User: A phenylalanine sits in a loop of my target, a DUF4265 domain-containing protein from Gammaproteobacteria. How does this nanobody meet it?

Target: MNQSGDEMTRHQRIVFRLERDEDGYPPSDYERLWAKPLPGGNYLIDNIPFFVMGISAGDEVSVRNEDGELIFDRLIKRSGASTFRLIPVDPSDSEKFRADFEALGCSVECHRRLGLIAASVPEFAPIQPFLDYLVEGQEKGVFDVEEGALRHELAV

Starting nanobody: QVQLVESGGGLVQAGGSLRLSCAASGFTDNIKLMNWFRRAPGKEREFVAAINLPLGLIFYTDSVQGRFTISRDHAKNTVSLQMNSLRPEDTAVYYCAALEVYSSRAEVYWGQGTRVTVSA

The two are predicted to dock like this:
Amino acid sequence: MNQSGDEMTRHQRIVFRLERDEDGYPPSDYERLWAKPLPGGNYLIDNIPFFVMGISAGDEVSVRNEDGELIFDRLIKRSGASTFRLIPVDPSDSEKFRADFEALGCSVECHRRLGLIAASVPEFAPIQPFLDYLVEGQEKGVFDVEEGALRHELAV
Amino acid sequence: QVQLVESGGGLVQAGGSLRLSCAASGFTDNIKLMNWFRRAPGKEREFVAAINLPLGLIFYTDSVQGRFTISRDHAKNTVSLQMNSLRPEDTAVYYCAALEVYSSRAEVYWGQGTRVTVSA
């Protein structure tokens, strides 16, 4: 085998255009996500979006190449991971929320400059315990929540 | 490497009981959940039960709530599913799954499945 297959997959960044609301949120016109190339020219998203709507880690996407920069074109295949973003009301609580989400079975990334927490609920993790945690936190006023993508079936 | 082996499947009459076991090996600290899924003939695989390893939290799909019990034996590194009051619609291949969770990704490991048939 020429070069190890698992070692030679190069991560690249894919640029996503963002729509800003009247308040200027999100605070950028673009978000760049890490992705792994797939055979056939598509890419697999390999981090949790903080701002992009409707995209989750593990999604397969197509791109357009513009002067060596990869620009998002289309969502090709959805992963089963659901994506949420949280803004702690008290930033000192961020590590507690990270630890709780990880214990619930979520992957977590933190945007330290903006105080955001991005959480990915893996496809095969039950989502209801996580949703219950989110509802409780919103009711107690300890964080605000945005749903980035919901891929899980909700329990009846 | 994570390996899962299910056992305990079989044929049982409606109203009966069956206990499934999942022997696990190769676990890391990043294994966060042990799950049972099932796939009935002609249907998609569906979630049945989960036990969250760090917190001990347990969750069931509604159709098995009160009838099935998931449990963990730390000494044997096994997860079991006690299935009581079985119904013909519980007929399926049952799969044990382990979810390994990292900061930006997750991996799932599946057993090969054990068949449960519930006769009327």

Advisor: That residue, target F124, lies against binder F37, L99, V108 and W110, and binder N35 hydrogen-bonds to its backbone. CDR1 and CDR2 cover target P126 and the stretch around A103, while CDR3 reaches the strand carrying target S107 and V108. All structures and binding effects here are computational predictions, with no experimental measurement behind them.

User: What does S104A do to the nanobody?

Advisor: Binder S104, in CDR3, only grazes target D46, N47, I48, A57, S107 and E109. The predicted effect is neutral, so the start remains the working design. Alanine rests against target N47. Binder S103 gains a backbone hydrogen bond to target S107 and binder R105 a salt bridge to target D46, while binder V101 leaves target G105.

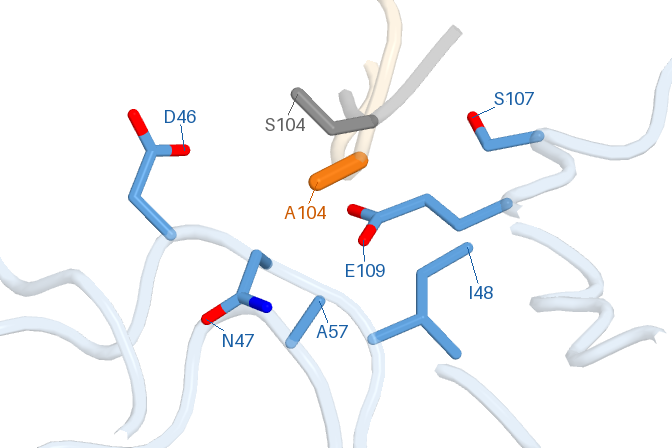
S104A, with the old side chain gray, the new one orange, and target D46, N47, I48, A57, S107 and E109 blue. These views use one predicted model apiece and draw its polar contacts as dashes; the text counts only contacts that most of the models share.

User: And L57P, in CDR2?

Advisor: The leucine makes only glancing contact with target L104. Proline is predicted to weaken binding greatly, and the mutant has no reliable pose. So slight a contact hardly explains this; proline may instead distort the CDR2 backbone.

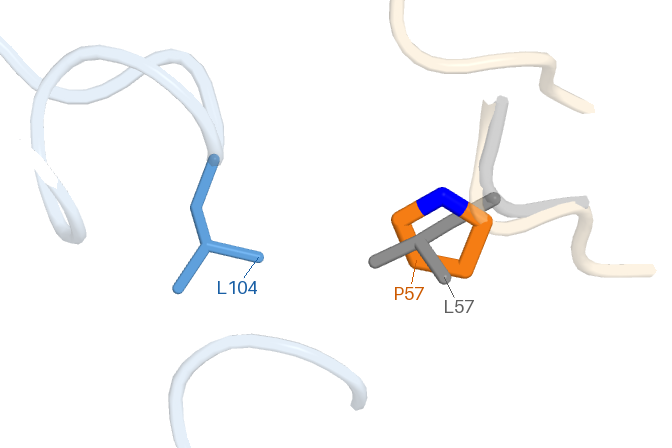
L57P laid onto the working design's pose, beside target L104.

User: What about S104R?

Advisor: The serine lies loosely near acidic target D46 and E109. Arginine is strongly disfavored by the calculation, which yields no trustworthy complex. Its charge suits those neighbors, but its length may be hard to accommodate.

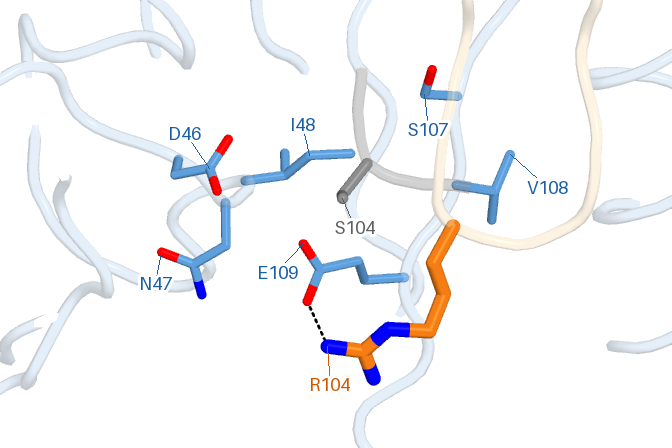
S104R near target D46, N47, I48 and E109.

User: How does L33V fare?

Advisor: Binder L33, in CDR1, rests on target A125 and P126. With valine the modelled interaction gets weaker, and the nanobody's placement becomes uncertain. The shorter side chain may not reach far enough toward that loop.

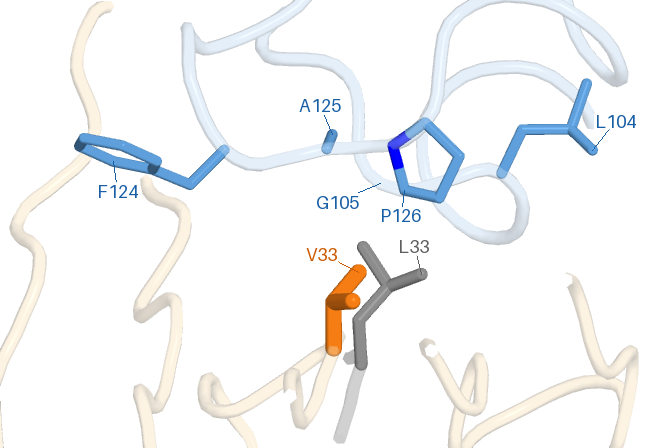
L33V with target L104, G105, F124, A125 and P126.

User: Next door, what about K32L?

Advisor: This CDR1 lysine lies against target G105. The predicted effect is strongly negative. No dependable pose emerges, but a branched hydrocarbon plausibly substitutes poorly for a flexible chain with a charged tip.

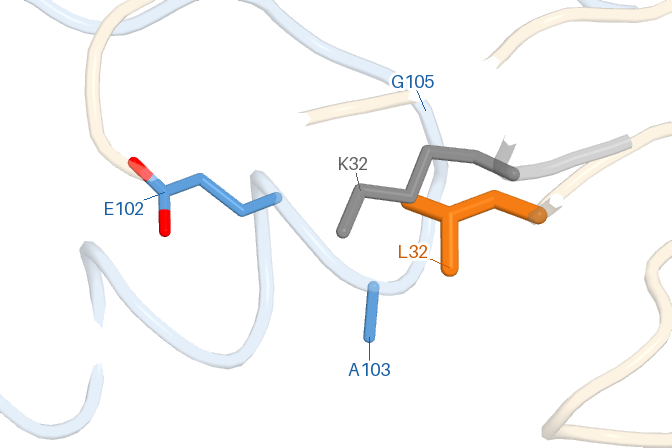
K32L beside target E102, A103 and G105.

User: What happens with S104W?

Advisor: Tryptophan replaces the serine that skims the target's D46 loop and S107 strand. The modelled interaction gets much weaker, without a credible bound arrangement. The large ring probably lacks room.

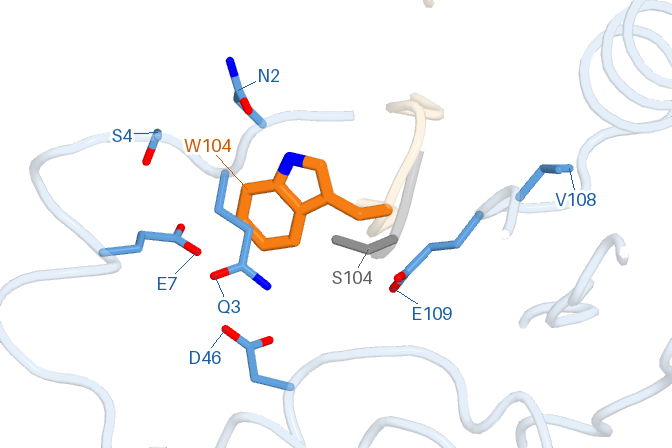
S104W with target D46, V108, E109 and residues near the target's N-terminus.

User: And A106H?

Advisor: Binder A106, in CDR3, touches target P122. The calculation strongly disfavors histidine and cannot place the mutant reliably. A ring may crowd a spot where a methyl group fits.

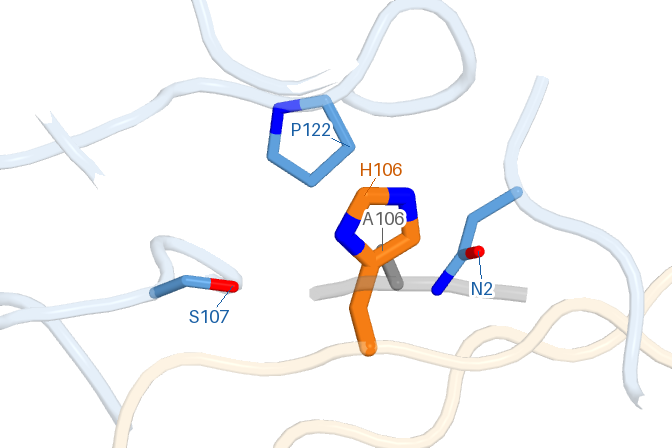
A106H with target N2, S107 and P122.

User: How about K32H?

Advisor: This swaps out the lysine over target G105, and is predicted to weaken binding sharply. Again the pose is uncertain. Since leucine and histidine both lose ground, lysine's reach or positive charge may matter, perhaps because target E102 is nearby.

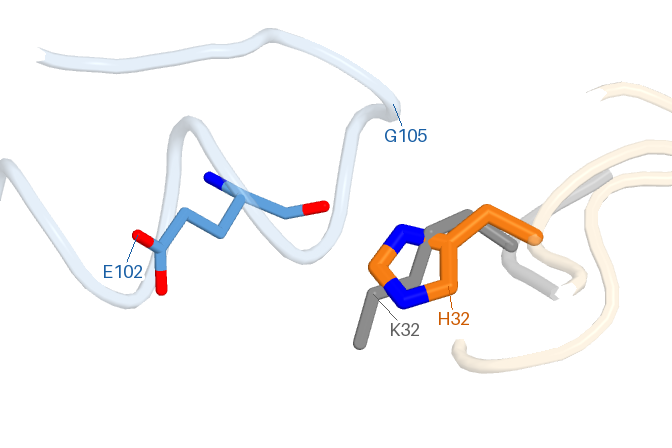
K32H beside target E102 and G105.

User: What does F59V do?

Advisor: Binder F59, in CDR2, spans target P126, Q128 and P129. The predicted effect is positive, and F59V enters the working design. Valine keeps both prolines and gives up Q128, which suggests that a compact hydrophobic group fits these rigid rings more comfortably.

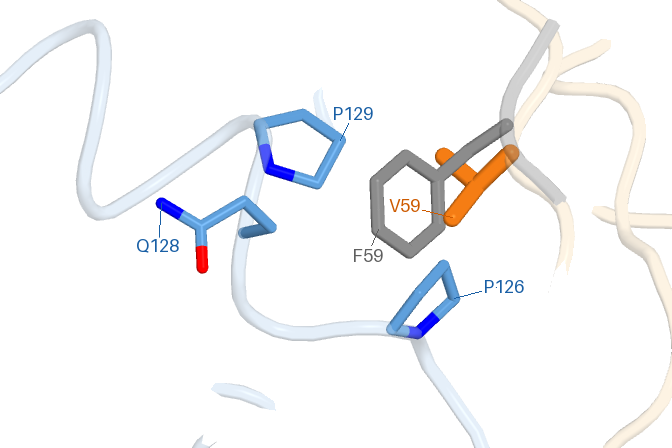
F59V against target P126, Q128 and P129.

User: With V59 in place, what does A106H do?

Advisor: The alanine still contacts target P122. The modelled interaction gets weaker, so alanine stays. Histidine also touches P122, but the surroundings shift: binder L33, N35 and A97 gain packing against target F124, while binder L33, L99 and V101 lose target P126, A125 and S107, respectively. The extra bulk seems to push the nanobody into a poorer fit.

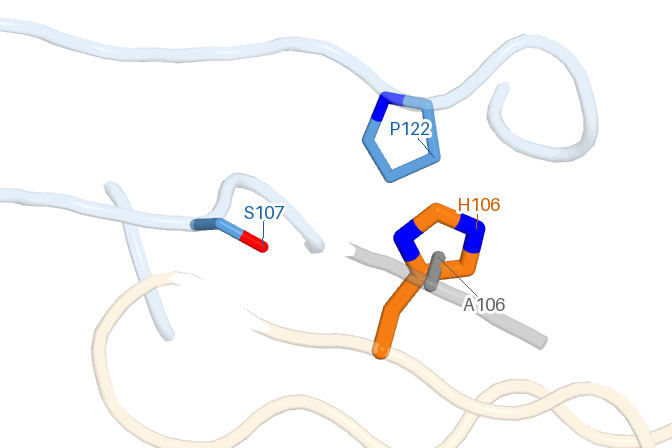
A106H with target S107 and P122.

User: And L55Y?

Advisor: This CDR2 leucine covers target A103 and L104, at the end of a helix. Tyrosine is heavily disfavored by the calculation. It keeps A103 and hydrogen-bonds to target D100, but loses L104. The polar contact apparently cannot replace leucine's hydrophobic fit.

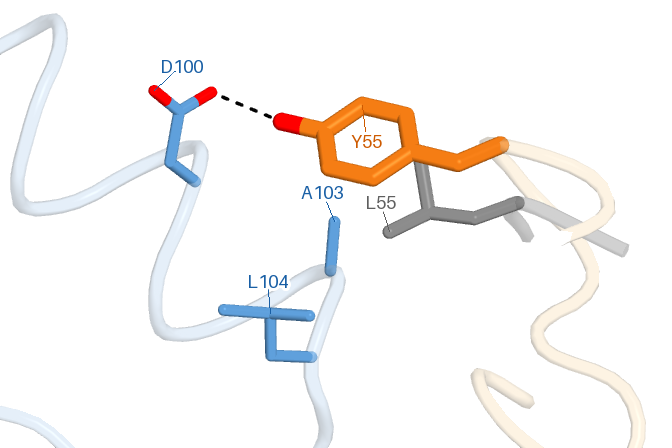
L55Y with target D100, A103 and L104.

User: What about V101Y?

Advisor: Binder V101, in CDR3, lies along target G105, C106 and S107. Predicted binding is essentially unchanged, and valine is retained. Tyrosine touches target G105 and P122 and hydrogen-bonds to the G105 backbone. Binder L57 gains target L104, and binder S104 engages target D46 and N47. However, binder K32, L33 and P54 lose target G105, P126 and A103, respectively, so gains and losses may cancel.

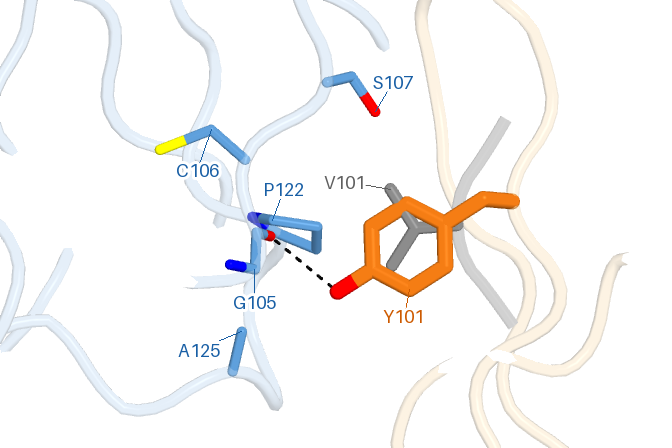
V101Y with target G105, C106, S107, P122 and A125.

User: How does L33I compare?

Advisor: The leucine sits against target A125 and P126. Isoleucine is predicted to strengthen binding and joins F59V in the working design. It touches the same pair, while binder N52 gains a hydrogen bond to the backbone of target L104. Valine branches the same way but was disfavored on the starting design, so the benefit probably needs both this shape and the extra carbon.

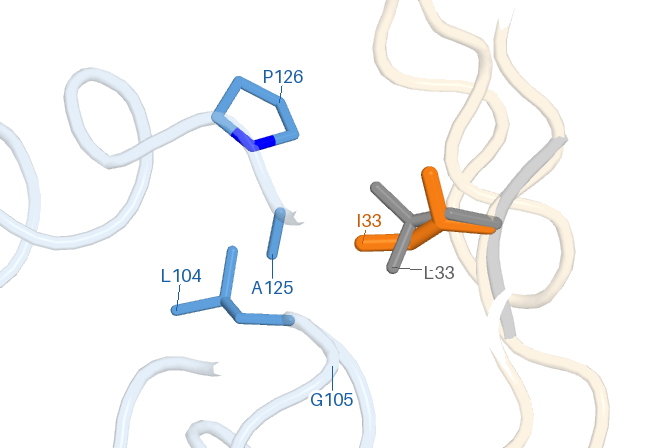
L33I with target L104, G105, A125 and P126.

User: What does S103G change?

Advisor: Binder S103, in CDR3, shares a backbone-to-backbone hydrogen bond with target V108. The calculation has no real preference, so serine stays. Glycine preserves that bond, which needs no side chain. Binder S104 gains contacts with target I48 and E109, while binder Y102 loses its hydrogen bond to target S107.

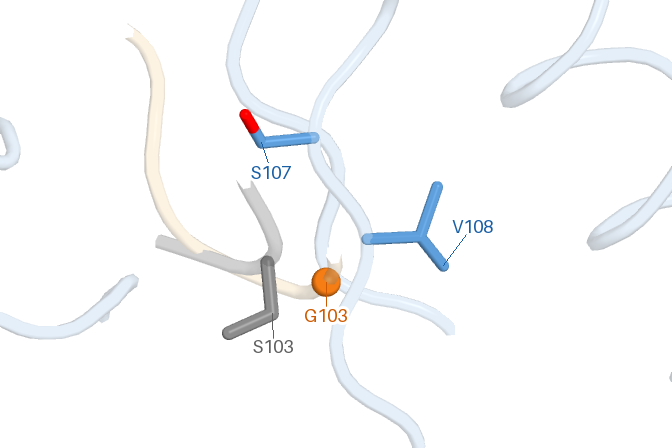
S103G beside target S107 and V108.

User: And V59Y?

Advisor: The valine nestles against target P126 and P129. Here the predicted effect is negative. Tyrosine contacts target Q128 and P129 but loses P126. Together with the phenylalanine comparison, this suggests that an aromatic ring is too large for the best fit.

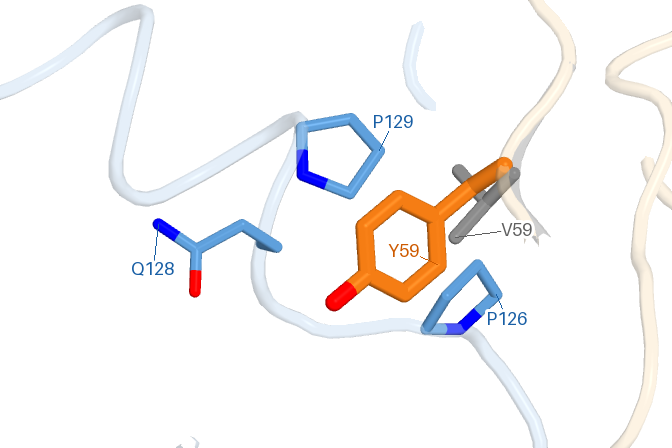
V59Y against target P126, Q128 and P129.

User: What happens with Y102G?

Advisor: Binder Y102, in CDR3, hydrogen-bonds through its backbone to target S107. The modelled interaction gets stronger, and Y102G is carried forward. Glycine keeps that bond. Binder S104 now hydrogen-bonds to target E109, and binder R105 lies against target L44 and forms a salt bridge with target D46. Backbone bonds from binder S103 to target V108 and binder R105 to target S107 disappear. Glycine's flexibility may let the loop settle toward the acidic residues.

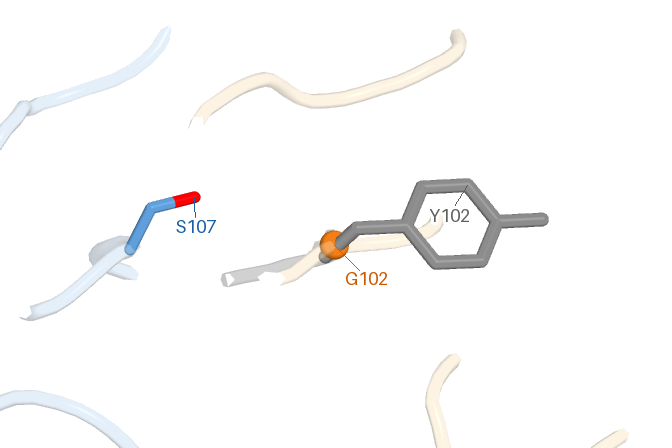
Y102G beside target S107.

User: How about S103R?

Advisor: In the working design, this serine only brushes target I48, S107, V108 and E109. The predicted effect is negligible, and the edit is not kept. Arginine touches those residues just as lightly, suggesting that this side chain contributes little. Elsewhere, binder F47 gains contact with target P126.

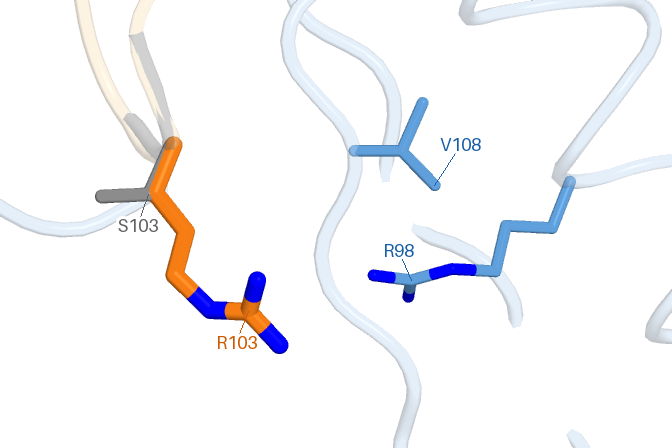
S103R with target R98 and V108.

User: And S104R, now that G102 is present?

Advisor: Binder S104 has its hydrogen bond to target E109. Arginine is predicted to weaken binding. It forms a salt bridge with target D46, hydrogen-bonds to that residue's backbone and touches target N47, but the E109 bond is gone and binder R105 leaves target L44. Fitting a large residue here seems to cost more than the new contacts return.

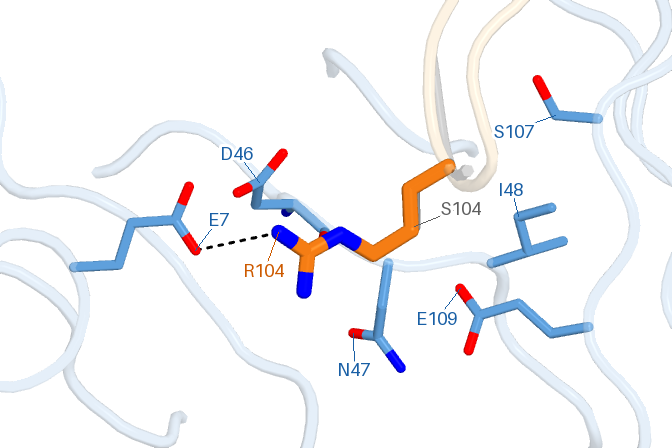
S104R with target E7, D46, N47, I48, S107 and E109.

User: Which design comes out best overall?

Advisor: The calculation favors L33I+F59V+Y102G, by a large margin over the start, and its modelled interface is confident.

Final nanobody: QVQLVESGGGLVQAGGSLRLSCAASGFTDNIKIMNWFRRAPGKEREFVAAINLPLGLIVYTDSVQGRFTISRDHAKNTVSLQMNSLRPEDTAVYYCAALEVGSSRAEVYWGQGTRVTVSA

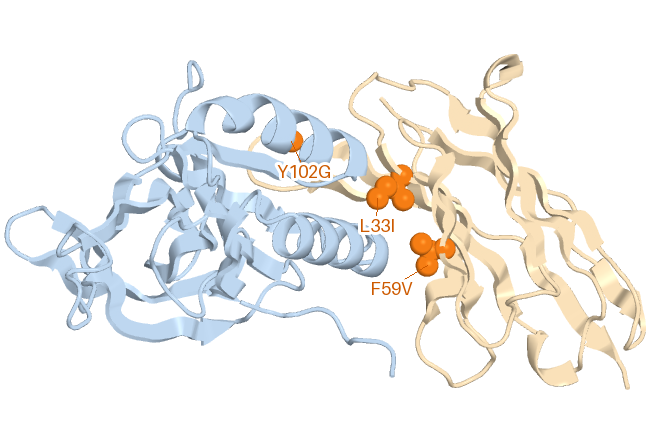
The final complex, with the target pale blue, the binder pale orange and the edited residues I33, V59 and G102 as orange spheres.

User: So what does this target want from a binder?

Advisor: The predictions favor close hydrophobic cover for the target's P122 to P129 stretch. Binder F37, L99, V108 and W110 surround target F124, though no mutant tests them. Isoleucine suits binder position 33 against target A125 and P126, valine suits 59 against target P126 and P129, and a small alanine suits 106 against target P122.

Near the end of the target helix, the predictions favor keeping binder K32 and L55, with N52 bonding to the target backbone. In CDR3, they favor glycine at 102 and a small residue at 104, an arrangement in which binder S104 and R105 reach target E109 and D46. Binder positions 101 and 103 tolerate the replacements tried.

On the binder, the calculation argues against bulk at 104 or 106, aromatic rings at 55 or 59, proline at 57, valine at 33, and leucine or histidine at 32. Even an added hydrogen bond or salt bridge can come with weaker predicted binding when existing packing is lost.